The target is sulfhydryl oxidase from Saccharomycetales, possibly only one domain of it, and the binder is a 94-residue minibinder.

Target sequence: MATGKAPKLPSKKESSTVSNSSSSSQFIPSTNPSEPPSFYKKLDPPDVAQLGRSSWTLLHSIAATYPETPTTKQQQDMKSFLHLFAGVYPCWYCGEDFQKYIQKNEPLTKSQDDLGKWLCEAHNDVNVKLGKPKFDCNFWKRRWKDGWDEE

Starting binder sequence: NDREELKRLMARLREIRKMGDGLDSPEAKAEYMKILYELQKLAEKNKNARKLLRILTRNRPDPESAKEQDKAFDMFSDMGDDDDFFDDDDDDDD

Here is the predicted structure of the unmutated complex.
Amino acid sequence: MATGKAPKLPSKKESSTVSNSSSSSQFIPSTNPSEPPSFYKKLDPPDVAQLGRSSWTLLHSIAATYPETPTTKQQQDMKSFLHLFAGVYPCWYCGEDFQKYIQKNEPLTKSQDDLGKWLCEAHNDVNVKLGKPKFDCNFWKRRWKDGWDEE
Amino acid sequence: NDREELKRLMARLREIRKMGDGLDSPEAKAEYMKILYELQKLAEKNKNARKLLRILTRNRPDPESAKEQDKAFDMFSDMGDDDDFFDDDDDDDD
């Protein structure tokens, strides 16, 4: 007996949820079921420069929250993280270059200031290859941790 | 101009891939990567260079990726150009 028809469908089964009210006026269905909703911004995948900016922002922010006096485990974890990060970086020549930098310049993980300056110098190695000016690494904390207030 | 430089960089990258053992030579690989950094500089102001570079960065040049990379080189080598979409918002340095 199913059915009903009905309106009293207790087993809306959240499937109605599934239908999610698809009828919102903001959600105009496309004429092709494989097309995305028209309100999506159709941004292209990030390019190498966007990836690099985001990645350096992340790495410098990690240094800015790294302990000022890290435990031995925290130091080992940070070194392992940097090695693994370089190995999976989604730009193969960027990642290989960073791996070579790490091999020649072991990460300095004994303090927040050491790590922050180490990352700043690694960033400058890339800046030079890109024809960009070097950043003065004495200011890495103002740039990534404290801001430029005089205090 | 940027179009001429892009063509020159592409030609150099393709030449290195065809030489001897290709990128198995450490010297050839180092030169290839140096040229990729030059392409990366160009990509800050040239949309076609950005698109090509994105394709070239996905995997190192190896047999499994070679067809996609060769297709990209062919596509961008013959362009008179695709000047119709410069000025993406992502040309800026931080």

Everything that follows, structures and rankings alike, comes from computer prediction; none of it was measured in an assay.

The first mutant carries the substitution N59L, in the loop just after the binder's helix 3. It is a better predicted binder than the starting design, so it becomes the incumbent and L59 is carried forward. Before and after, the backbone of residue 59 hydrogen-bonds to the target's W92. The whole pose shifts, and the binder's R54 gives up its packing on the target's P45. These contacts don't account for the gain. Perhaps a nonpolar side chain simply suits this spot beside a tryptophan better than a polar amide does.

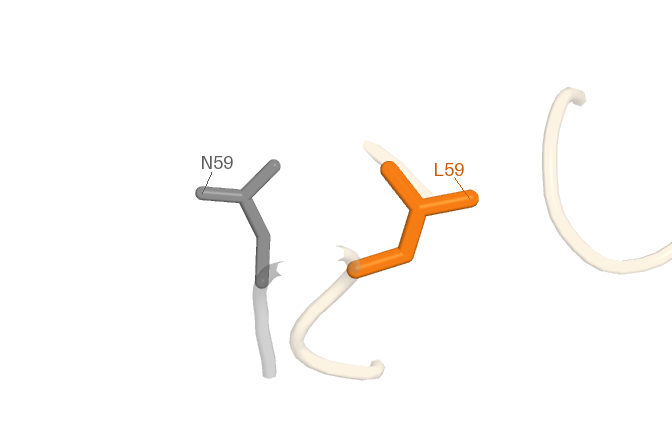
Close-up of N59L, with the old side chain in gray, the new one in orange and target residues in blue, the old binder laid onto the new pose; no target residue is close enough to be drawn. The close-ups each come from a single predicted structure, whose polar contacts are dashed; only those that persist from model to model count as bonds in the text.

We stay at that loop position for L59H. This mutant ranks worse, and the incumbent keeps its leucine. H59 comes near the target's W92 but no longer holds the backbone hydrogen bond that L59 made, and the pose moves again. Histidine is polar, as asparagine was, so both results fit a mild preference for a nonpolar residue here, though the side chain itself has no clear partner on the target.

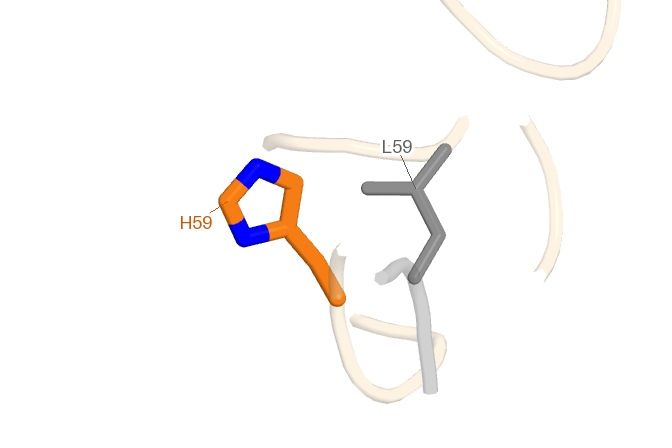
Close-up of L59H; no target residue is close enough to be drawn.

Next come two substitutions together: A30D, on helix 2, and R54K, on helix 3. The pair brings a predicted gain, and both D30 and K54 go into the new incumbent. A30 had no steady contact with the target, whereas D30 forms a salt bridge with the target's K100. At 54, arginine packed on the target's D47; lysine keeps that packing and adds a side-chain hydrogen bond to the backbone of P45. Meanwhile T57 loses its packing on Y93. An acid facing a lysine is sensible chemistry, but the two changes arrived together, so neither can claim the gain.

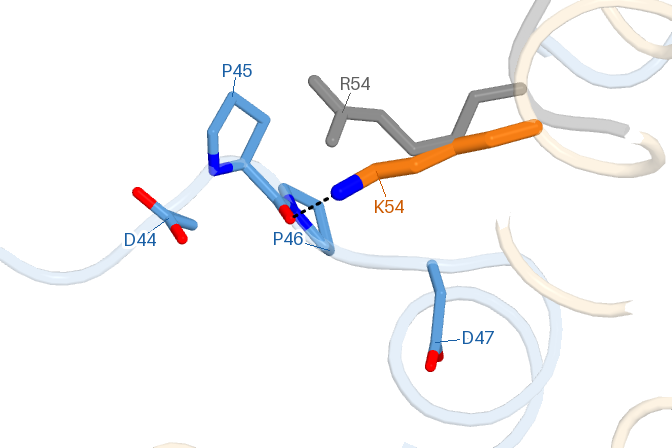
Close-up of R54K, with the target's D44, P45, P46 and D47 drawn.

Another double mutant follows, L36G on helix 2 with K54M on helix 3. Its predicted loss is large, and the incumbent stands. L36 had packed on the target's W92 and Y93; G36 has no side chain to do so and offers only a backbone hydrogen bond to Y93. M54 still packs on D47 but loses the hydrogen bond to P45. Nearby, K29 drops its salt bridge with E96, and M33 loses its packing on W92 and E96. Removing a greasy side chain from between aromatic neighbors is a likely contributor, but this mutant alone cannot divide the blame.

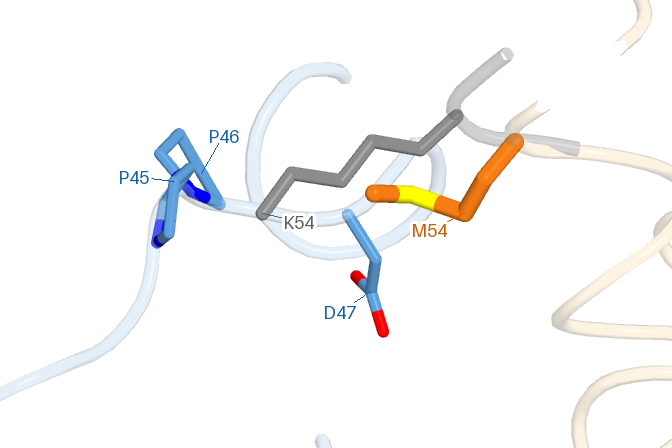
Close-up of K54M, with the target's P45, P46 and D47 drawn.

L56V, on helix 3, looks gentle on paper: one nonpolar residue for another. Even so, the mutant ranks far worse and is set aside. The backbone of L56 hydrogen-bonds to the target's W92, and V56 merely comes close to it. R50 also stops packing on D47, and K54 loses its hydrogen bond to P45. Since residue 56 touches the target through its backbone, the damage may be indirect, with the smaller side chain changing how this stretch of the binder sits.

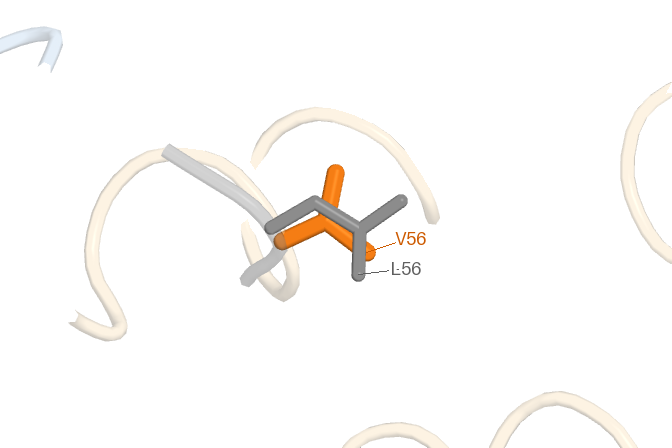
Close-up of L56V; no target residue is close enough to be drawn.

At the far end of helix 2 we try E44Q, and the ranking hardly moves, so E44 stays. In the incumbent's pose, the glutamate is only loosely near the target's A49 and K132. Q44 instead makes a side-chain hydrogen bond to the backbone of L130. Glutamine gives up the negative charge but remains polar, and here one modest interaction seems to stand in for another.

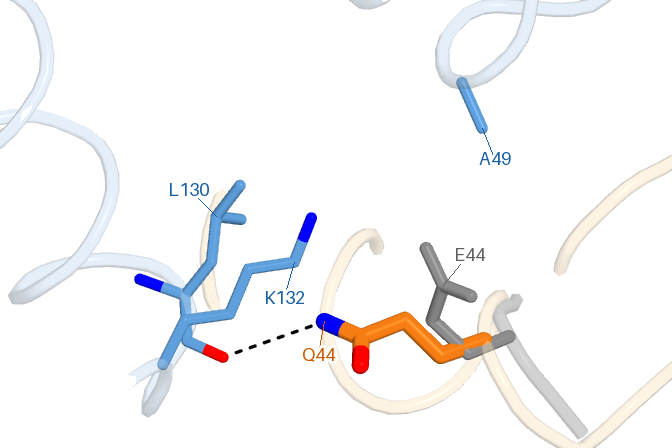
Close-up of E44Q, with the target's A49, L130 and K132 drawn.

Now D30W and Y37L, both on helix 2. This mutant is expected to reduce affinity severely, and neither change is kept. The incumbent has D30 in its salt bridge with K100, while Y37 packs on the target's Y93, D97, K129 and L130 and hydrogen-bonds to D97. For the mutant, the model cannot settle on a trustworthy placement, so there are no new contacts to read. Tryptophan cannot replace the acid's charge, nor leucine the tyrosine's hydroxyl, but which loss matters more remains open.

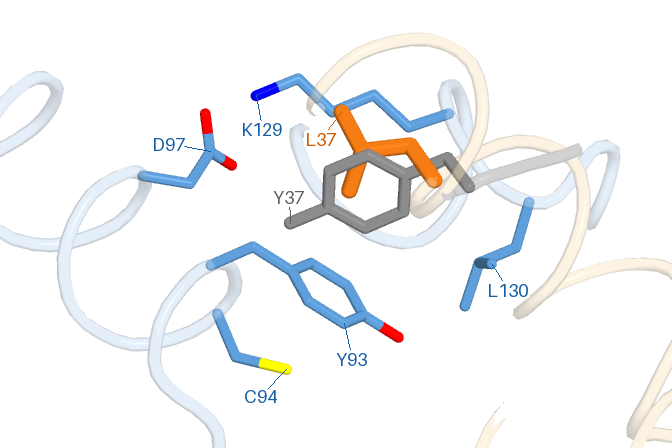
Close-up of Y37L, the mutant laid onto the earlier design's pose, with the target's Y93, C94, D97, K129 and L130 drawn.

Q40S, also on helix 2, is a poorer predicted binder, and the incumbent holds. Q40 does two jobs: it packs on the target's V48 and L130, and it hydrogen-bonds to Y93. S40 keeps the hydrogen bond but loses the packing. Serine is polar like glutamine but much shorter, so reach is the probable shortfall.

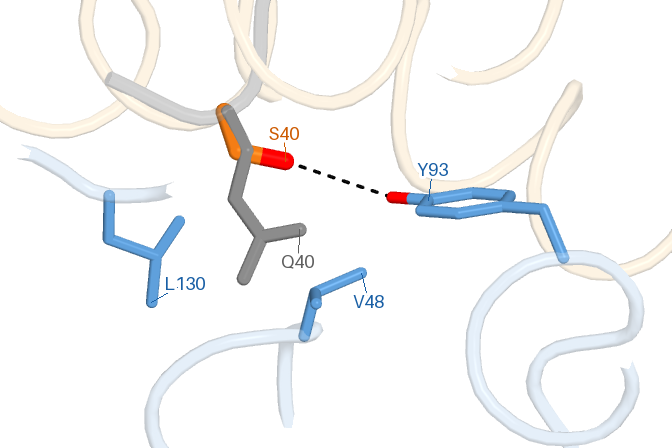
Close-up of Q40S, with the target's V48, Y93 and L130 drawn.

One turn or so earlier on helix 2 sits M33I, which leaves the prediction essentially level; M33 remains. Methionine packs on the target's W92, Y93, E96 and D97, while isoleucine covers only the two aromatics. Both side chains are nonpolar, and contact with W92 and Y93 may be most of what this position supplies.

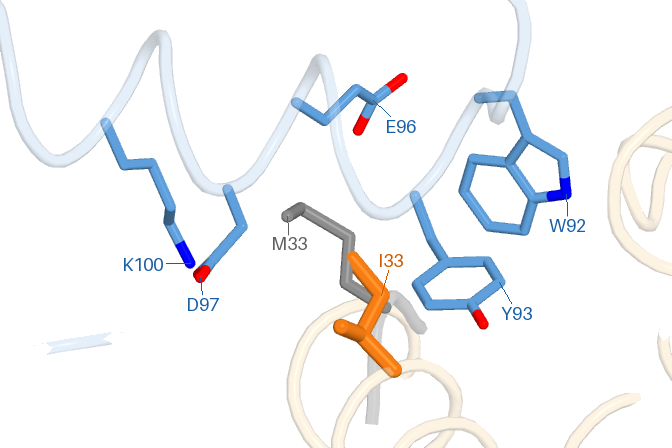
Close-up of M33I, with the target's W92, Y93, E96, D97 and K100 drawn.

D88P takes us to helix 5, away from the interface. Its ranking is about equal to the incumbent's, which is retained. Neither the aspartate nor the proline has a steady contact with the target, so a flat result is unsurprising.

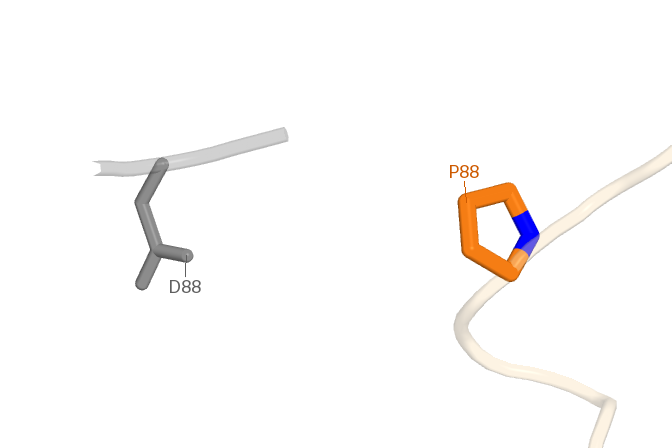
Close-up of D88P, the old binder laid onto the new pose; no target residue is close enough to be drawn.

E44Q and D88P then go in together. The double mutant is again no real change, and the incumbent carries on without either. Q44 makes its side-chain hydrogen bond to the backbone of L130, P88 still touches nothing steadily, and the pose shifts. Each substitution was neutral alone, and nothing suggests that they help each other.

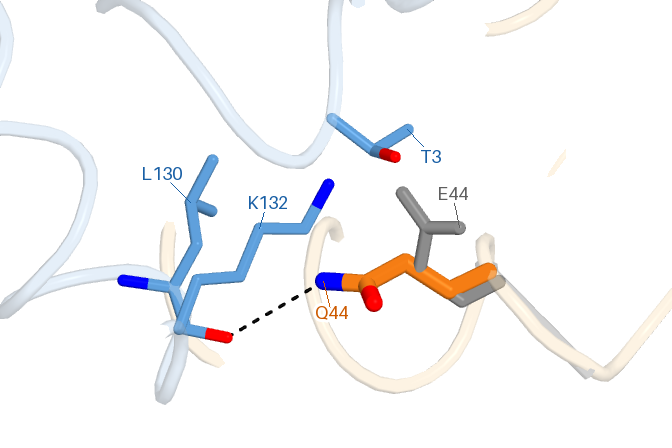
Close-up of E44Q in the E44Q and D88P mutant, the old binder laid onto the new pose, with the target's T3, L130 and K132 drawn.

In the loop after helix 3, R60K comes out on a par with the incumbent, so R60 stays. Arginine and lysine both pack on the target's W92 and form a salt bridge with E96, which suggests that a long, positively charged side chain is the main requirement. T57 regains its packing on Y93, while L59 loses its backbone hydrogen bond to W92, so that bond's absence need not spoil the ranking.

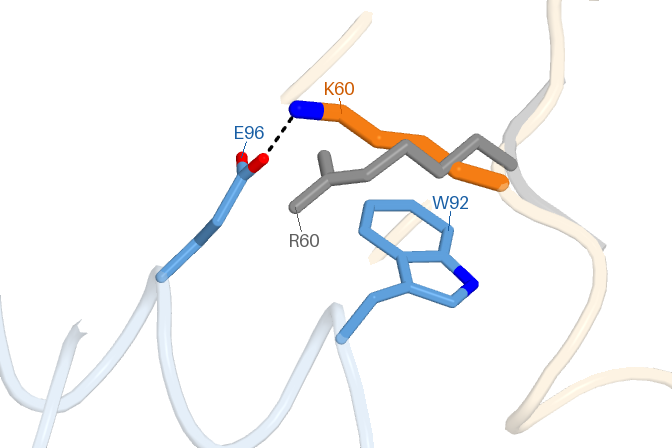
Close-up of R60K, with the target's W92 and E96 drawn.

We return to helix 2 for L36F, a single substitution this time. It ranks far worse, and L36 is kept. The listed contacts are no help: leucine and phenylalanine both pack on the target's W92 and Y93. Phenylalanine is larger, however, and may be too bulky for the space. With glycine also appearing in a badly ranked mutant, size looks tightly constrained here.

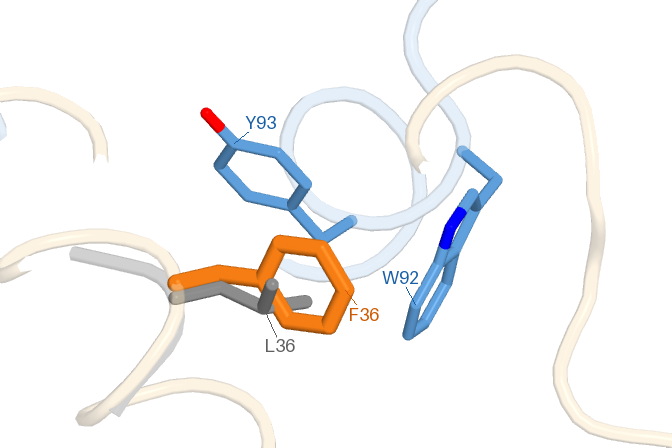
Close-up of L36F, with the target's W92 and Y93 drawn.

T57S, on helix 3, ranks better, and S57 joins the incumbent. Threonine packed on the target's V48 and C91; serine packs on C91 and Y93. The backbone-to-backbone hydrogen bond with W92 survives, and the pose shifts. Serine keeps the hydroxyl but is one methyl smaller, which may let the surfaces settle more comfortably.

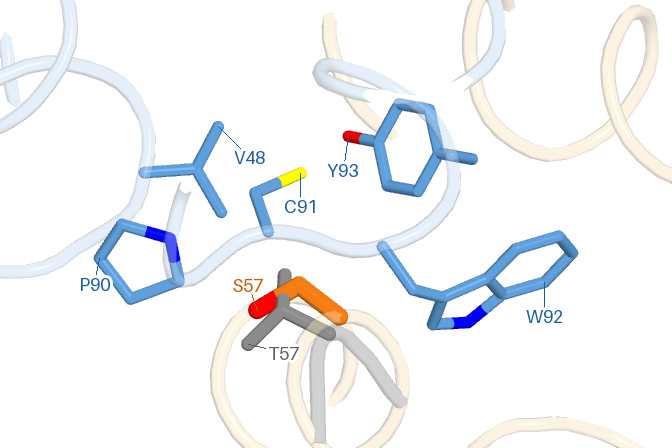
Close-up of T57S, with the target's V48, P90, C91, W92 and Y93 drawn.

Against this new background, E44Q is worth another look. Once more it makes no appreciable difference, and E44 remains. This time the incumbent's glutamate does form a salt bridge with the target's K132, and glutamine exchanges it for a hydrogen bond to the backbone of L130. The trade still looks even, so the salt bridge seems to add little beyond what a polar contact offers.

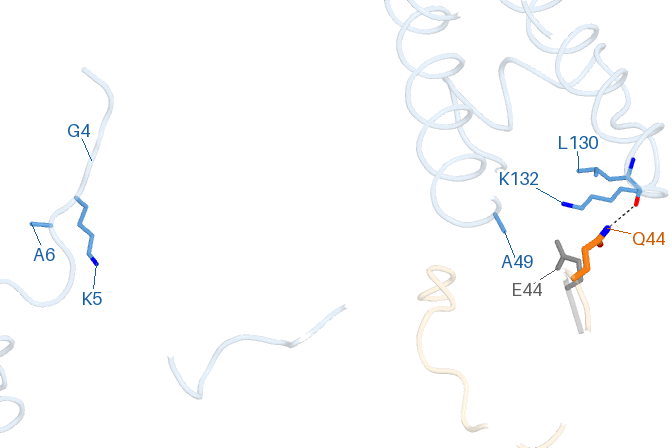
Close-up of E44Q in the newer background, with the target's G4, K5, A6, A49, L130 and K132 drawn.

K54R puts arginine back on helix 3. The prediction stays about where it was, and the incumbent keeps K54. Lysine hydrogen-bonds to the backbone of P45 and packs on D47; arginine packs on both residues without that hydrogen bond. Either positive charge suits a neighboring aspartate.

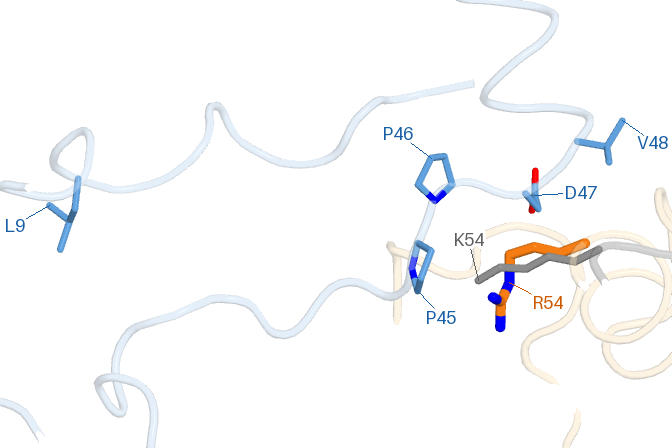
Close-up of K54R, with the target's L9, P45, P46, D47 and V48 drawn.

That leaves the mutant with N59L, A30D, R54K and T57S as the overall best, with a predicted gain over the starting design that is large.

Final binder sequence: NDREELKRLMARLREIRKMGDGLDSPEAKDEYMKILYELQKLAEKNKNARKLLKILSRLRPDPESAKEQDKAFDMFSDMGDDDDFFDDDDDDDD

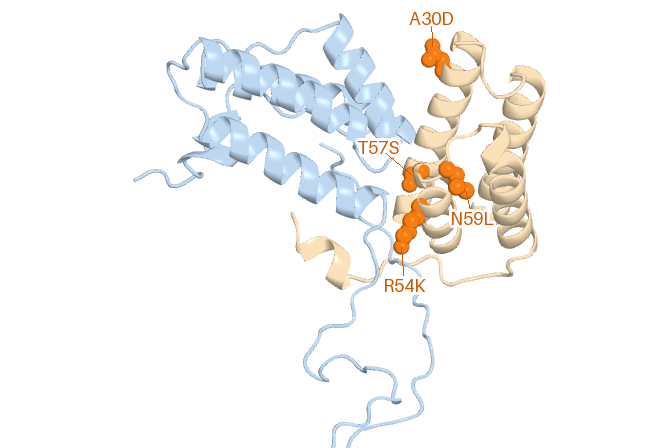
The whole final complex, with the target in pale blue, the binder in pale orange and the side chains that differ from the start as orange spheres.

So what does this target want from a binder? The predictions favor a helix 2 that lays nonpolar side chains on W92 and Y93. Position 36 wants leucine: phenylalanine ranks far worse, and glycine did too, though alongside another change. Position 33 tolerates methionine or isoleucine. Position 40 favors glutamine, long enough to pack as well as hydrogen-bond, over short serine.

Around that core, charge should match charge. Lysine or arginine suits position 60, facing E96, and position 54, near D47. Aspartate at 30 can pair with K100. Because swapping K54 back to arginine costs little, D30 may have supplied more of their shared gain, though that swap was made in a later background. Tyrosine at 37 looks worth keeping, but its loss was tested only together with D30's.

On helix 3 and the loop beyond, the predictions favor leucine at 56, serine at 57 and leucine at 59; valine at 56 is the one to avoid. Positions 44 and 88 are forgiving of the changes tried, so effort is better spent where the binder meets W92 and Y93.